Student: Which surface of the target, a NUDIX hydrolase from Methanocella, does this minibinder cover?

Target sequence: MADRFVVYCCGLVFDDGRLLIVKHKKSQWGNRWALPGGRLRPGERFQHCVETMVERETSCSVKAVRQITTSMSYHDSSILDRHAVLIFYLCKYMYGEPRAGDGIEAAIWADEELFTGLARDLDMPYQFIEAVSALCINATSFRELSFDFKKPESIFRGMILD

Starting binder: MDKQFELMLEYAEEDKELSKEEKEEIISLLKEFHEKVKKEISEETIKFGADAFDKILKIAKKHPNDFGARMIVAYLFFVVLYVIKKKKKQ

Predicted structure:
Amino acid sequence: MADRFVVYCCGLVFDDGRLLIVKHKKSQWGNRWALPGGRLRPGERFQHCVETMVERETSCSVKAVRQITTSMSYHDSSILDRHAVLIFYLCKYMYGEPRAGDGIEAAIWADEELFTGLARDLDMPYQFIEAVSALCINATSFRELSFDFKKPESIFRGMILD
Amino acid sequence: MDKQFELMLEYAEEDKELSKEEKEEIISLLKEFHEKVKKEISEETIKFGADAFDKILKIAKKHPNDFGARMIVAYLFFVVLYVIKKKKKQ
């Protein structure tokens, strides 16, 4: 079954310049840091998957606002035994202090300093790198992409009809 | 922010898919942006960063399978956002 696809729904949850991330007890994506999220189940809607899995992994309540991009991660077949389709949802943080769920070693808000350290050590959540790169490659300019960390939906200002 | 610029420069210098000219352009833009950020965070600094991002993005789009180029773009996006946020705090 080496050529099966799985669908992972990942939450991009920002609050005040911080990104909600999890550290898995076991490596899944080349390192243990990841975006909160999980495997889409049959019949499950993307938004439900993101909201449910973010809450399960982090104890945070979030609202899935908009699908921002998709990506395919086949970065290292020795770590993934199949292709992964990554569905990324921009989420609005509602409430709840991060607390690690089953299979999770830590659930935390990563500020800019922690983020820089993870980047330097090549421990950046792989899904986050893929999400940001996909956003960037699909845009024509920085102005099109820029957003306020307090208002994560602003990254979609060209696609949001408000 | 010195570490983030060092990381982006490492990706550019170690890149195996960019042409010599593309690599030199990216490195030059990153170094100049870094120097401007160290001297003063102003509206002009932000505009330079955004313009540099746009130029580097155009280069990266020519190499869609280049992981290093995508990493530079991703980190630069957050660096420019950080500079904007820091300017607002002044």
């Amino acid at each position: 079954m080496a050529d099966r696809f799985v669908v992972y729904c990942c939450g991009l949850v920002f609050d005040d310049g911080r990104l909600l991330i999890v550290k898995h007890k076991k490596s899944q994506w080349g390192n243990r840091w990841a975006l909160p999220g999980g495997r889409l189940r049959p019949g499950e809607r993307f938004q439900h998957c993101v909201e449910t899995m973010v809450e399960r992994e982090t104890s945070c309540s979030v609202k899935a606002v908009r699908q921002i991009t998709t990506s395919m991660s086949y970065h290292d077949s020795s770590i993934l035994d199949r292709h992964a389709v990554l569905i990324f949802y921009l989420c609005k943080y509602m409430y709840g202090e991060p607390r690690a769920g089953d299979g999770i070693e830590a659930a935390i808000w990563a500020d800019e300093e922690l983020f820089t350290g993870l980047a330097r050590d090549l421990d950046m959540p792989y899904q986050f790198i893929e999400a940001v790169s996909a956003l960037c490659i699909n845009a024509t300019s920085f102005r099109e992409l820029s957003f306020d960390f307090k208002k994560p939906e602003s990254i979609f200002r060209g696609m949001i009809l408000d | 922010m010195d570490k983030q610029f060092e990381l982006m420069l490492e990706y550019a210098e170690e890149d195996k898919e960019l042409s010599k000219e593309e690599k030199e352009e990216i490195i030059s833009l990153l170094k100049e942006f870094h120097e401007k950020v160290k001297k003063e965070i102003s509206e002009e600094t932000i505009k330079f960063g955004a313009d540099a991002f746009d130029k580097i993005l155009k280069i990266a789009k020519k190499h869609p399978n280049d992981f290093g180029a995508r990493m530079i773009v991703a980190y630069l996006f957050f660096v420019v956002l950080y500079v904007i946020k820091k300017k607002k705090k002044q």

Tutor: Mainly a helical stretch and the loop after it, from target E112 to about F149. Hydrophobic side chains such as I129, V132 and F142 lie among charged ones such as R120, E130 and R143. The binder meets them with helices 3 and 4 and a little of helix 1. All structures and binding effects here are computed, not measured.

Student: The first trial is R70Y. Is it likely to reinforce the interaction?

Tutor: No, it is predicted to undermine it severely. Binder R70, on helix 4, forms a salt bridge with target E130 and rests against S133. Tyrosine lacks the positive charge, which may matter, but the variant cannot be placed reliably, so its contacts are unknown.

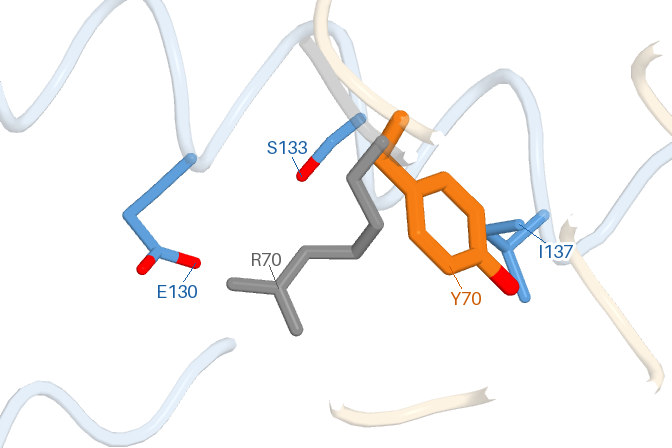
R70Y overlaid on the earlier pose, with the old side chain gray, the new one orange, and target E130, S133 and I137 blue. The close-ups each come from a single predicted structure, whose polar contacts are dashed; some don't hold up in repeat predictions, and the text doesn't count them.

Student: Tighter or looser binding after M71A?

Tutor: Neither, really, in the prediction. Both side chains touch target I129 from helix 4. The binder shifts and its F67 also reaches I129, perhaps compensating for the smaller residue. The edit is not kept.

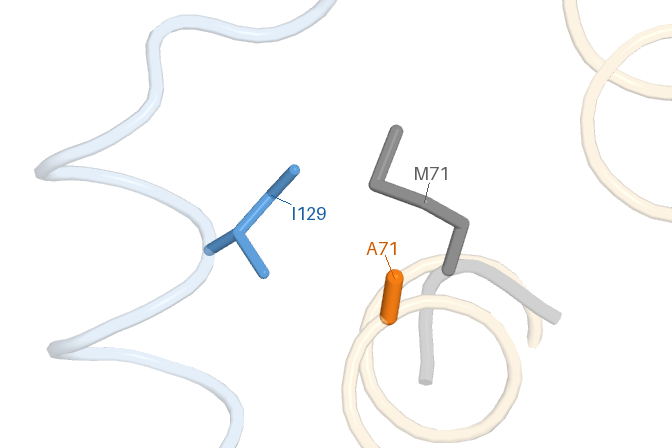
M71A beside target I129.

Student: How would you characterise the outcome of R70H?

Tutor: Impaired binding is predicted, again without a dependable pose. Histidine is shorter than arginine and mostly neutral, so it probably cannot reproduce the contacts with target E130 and S133.

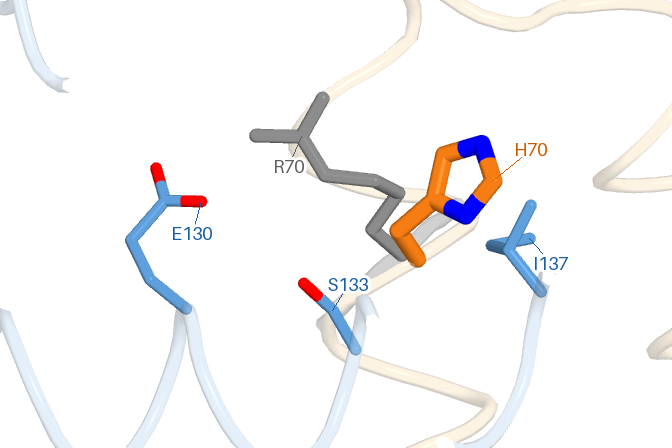
R70H overlaid on the earlier pose, near target E130, S133 and I137.

Student: If R70S and L81Q go in together, is the complex more or less stable?

Tutor: Less stable, as modelled. Serine removes the arginine's charge and reach, while glutamine puts a polar group where binder L81 meets target F142, F147 and F149. The new arrangement is uncertain, and neither edit can be blamed alone.

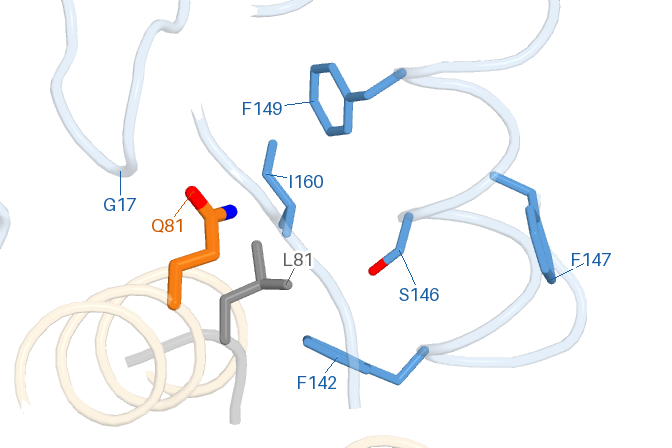
L81Q with target residues including F142, F147 and F149.

Student: Is V80F likely to reinforce the interaction?

Tutor: No, it is expected to leave it about as is. Either residue touches target F142 from helix 4. The binder moves, pairing its D51 with target R143 while its L81 and I84 leave F142, so gains and losses may cancel. The starting design remains the running best.

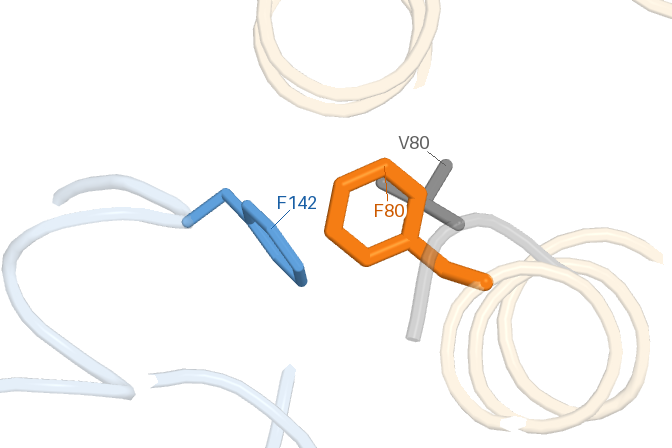
V80F beside target F142.

Student: Tighter or looser after D54Q with F78L?

Tutor: Tighter, by prediction, and this becomes the running best. On helix 3, D54 touches target S141 and hydrogen-bonds to the F142 backbone, whereas Q54 only grazes T140 and S141. On helix 4, F78 lies against target F128, V132 and F149, whereas L78 meets M124. The smaller hydrophobe may fit more easily, but this trial cannot separate the edits.

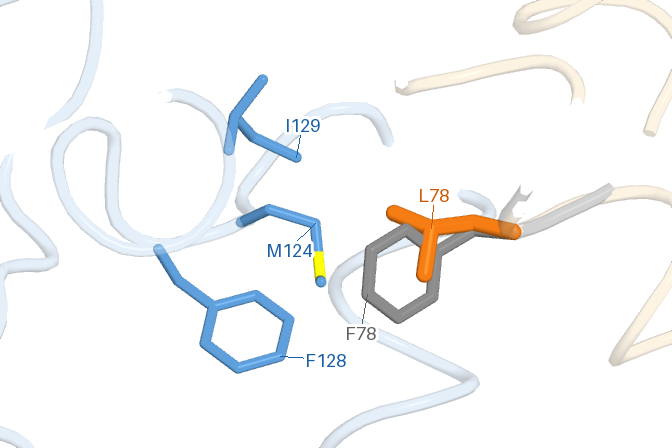
F78L near target M124, F128 and I129, with the old binder overlaid on the new pose.

Student: Characterise the binding outcome of A50E.

Tutor: Improved binding is predicted, so the edit is carried forward. Alanine on helix 3 simply touches target F142. Glutamate keeps that contact and adds a salt bridge to neighbouring R143, a plausible source of the gain.

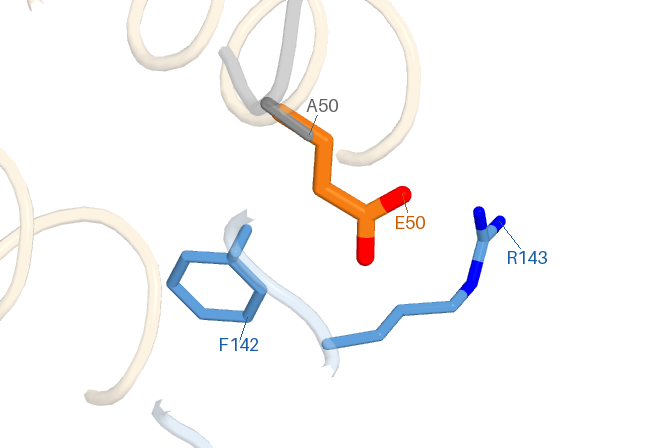
A50E with target F142 and R143.

Student: Would M1W make the complex more or less stable?

Tutor: Less stable, in the model. The binder's first residue goes from brushing target R120 to lying against it. That closer contact does not explain the decline, and the edit is dropped.

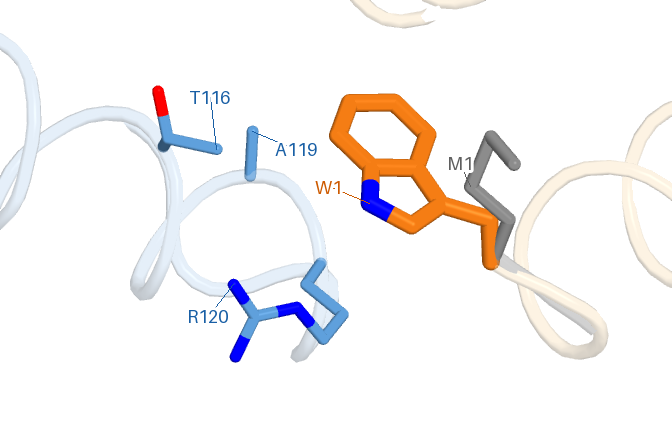
M1W near target T116, A119 and R120.

Student: Are R70P and K85E likely to reinforce the interaction?

Tutor: No, they are predicted to undermine it greatly. In the running best, R70 rests on target I137, and K85 sits at the fringe of target E112 and F147. No trustworthy pose emerges for the variant. Proline may distort helix 4, and glutamate may repel E112.

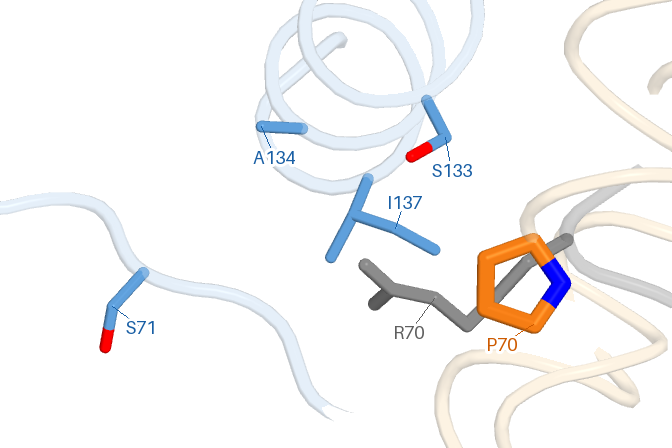
R70P near target S71, S133, A134 and I137.

Student: Tighter or looser after F67L?

Tutor: Looser, as computed. On helix 4, F67 hardly reaches target Y126 and E130, while leucine settles against target M72. Elsewhere, binder K3 and L7 lose target L122, and binder E50 loses its bridge to R143, which may outweigh the new contact.

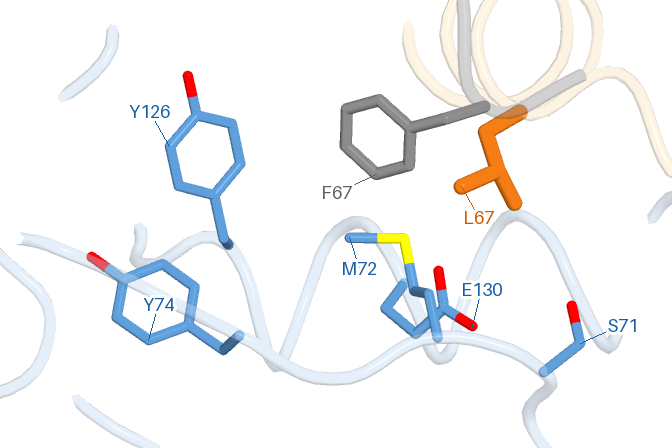
F67L with target residues including M72, Y126 and E130.

Student: What is the binding outcome of K61I with R70Y?

Tutor: Greatly impaired, by prediction, so the running best stands. K61, on helix 3, touches target I137 and hydrogen-bonds to the A139 backbone, a bond isoleucine's side chain cannot make. Binder R70 also leans on I137. The new contacts are unresolved, though R70Y alone already fares badly in the starting design.

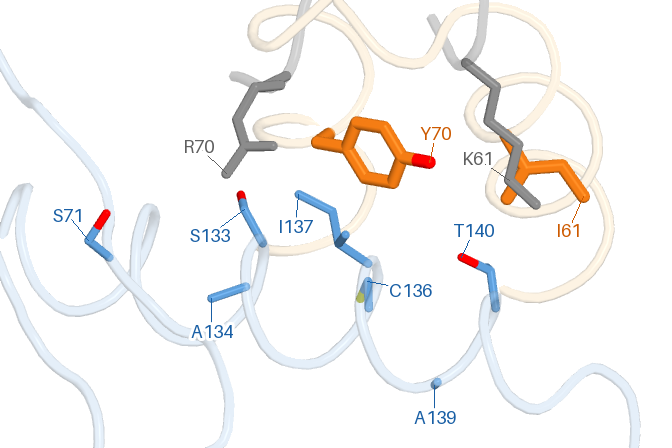
K61I and R70Y near target S133, I137 and A139.

Student: With F67R and L81E, would the complex be more or less stable?

Tutor: More stable, as modelled, and both join the running best. R67 turns a glancing contact with target E130 into a salt bridge. E81 still lies against target F142 and F147, as leucine does. Binder K85 gains a hydrogen bond to the target's F147 backbone, while binder Q4 loses its bond to A119.

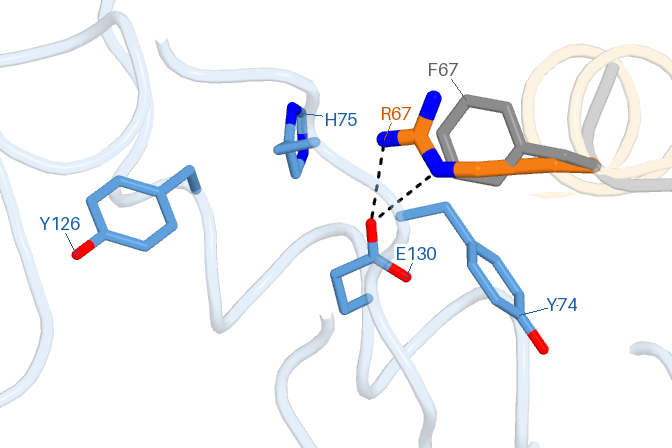
F67R near target Y74, H75, Y126 and E130.

Student: Is R67A likely to reinforce the interaction?

Tutor: No, a large loss is predicted. Alanine gives up the bridge to target E130 and finds no lasting contact. This supports a real role for binder R67, which stays, though it leaves the contribution of L81E open.

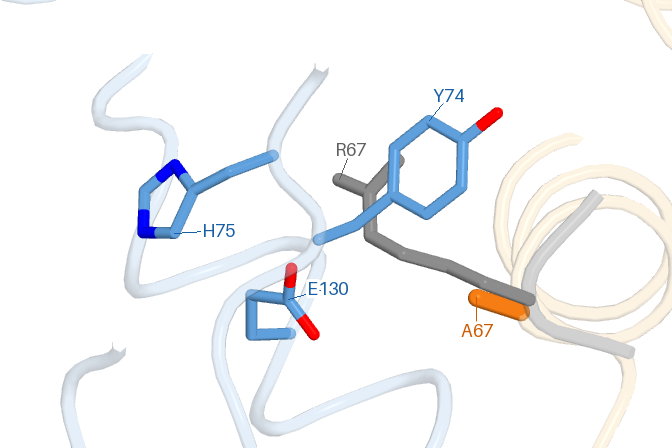
R67A near target Y74, H75 and E130.

Student: Tighter or looser after L78F?

Tutor: Looser, the prediction says. Leucine now touches target M124, V132 and F147. Phenylalanine keeps those and adds F128 and I129, so contacts alone do not explain the loss; perhaps the ring crowds the site. This lone reversal favors leucine, which is retained.

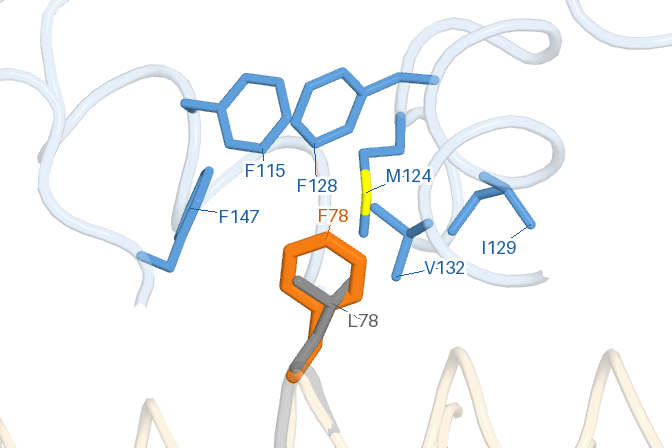
L78F among target M124, F128, I129, V132 and F147.

Student: Characterise the binding outcome of F77K.

Tutor: Improved binding is predicted, and the edit is kept. On helix 4, F77 lies against target C136, F142, L145, S146 and F147. Lysine preserves most of that, reaches V132, and hydrogen-bonds to the backbones of F142 and L145. Its carbon chain probably supplies the hydrophobic contact while its amine engages the loop's carbonyls.

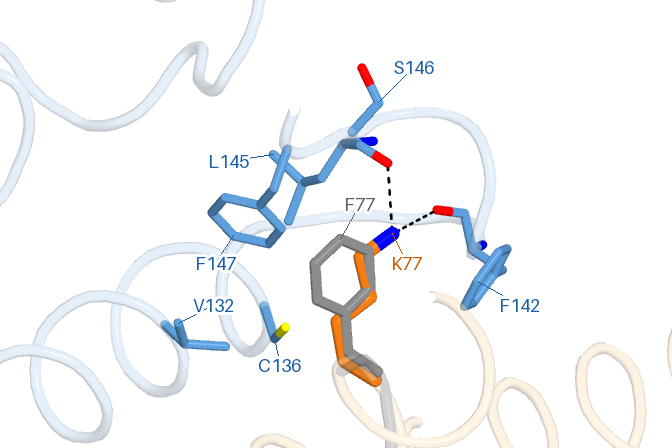
F77K among target V132, C136, F142, L145 and F147.

Student: Which design is best overall?

Tutor: The one carrying A50E, D54Q, F67R, F77K, F78L and L81E. It is predicted to bind far better than the start, with a confidently modelled interface.

Final binder: MDKQFELMLEYAEEDKELSKEEKEEIISLLKEFHEKVKKEISEETIKFGEDAFQKILKIAKKHPNDRGARMIVAYLKLVVEYVIKKKKKQ

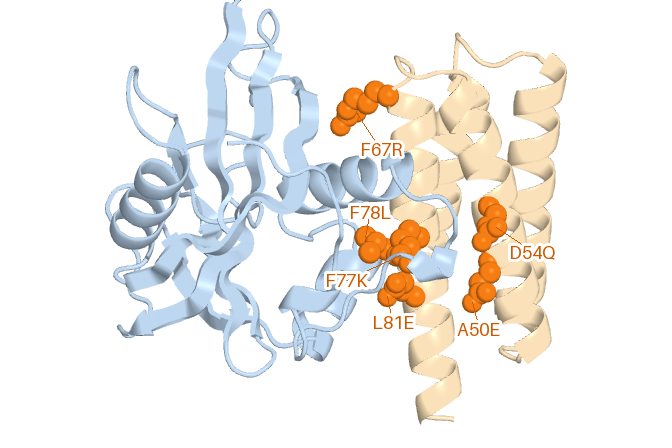
The final complex, with the target pale blue, the binder pale orange, and side chains that differ from the start as orange spheres.

Student: So what does this target want from a binder?

Tutor: The predictions favor a hydrophobic centre with well-placed polar partners. Binder A74, Y75 and L78 cover the target's M124, I129 and V132 patch, with leucine preferred over phenylalanine at 78. Binder F53, V80 and I84 gather around target F142, and lysine at 77 both fits against that loop and bonds to its backbone. Complementary charges flank this centre: glutamate at 50 for target R143, arginine at 67 for E130, and lysine at 85 for E112.

They also favor keeping arginine at binder position 70, since every variant replacing it fares worse, even after its bridge to E130 is gone. They argue against leucine or alanine at 67, and against adding bulk just to gain contact: larger aromatic residues at 1, 78 and 80 bring no predicted benefit.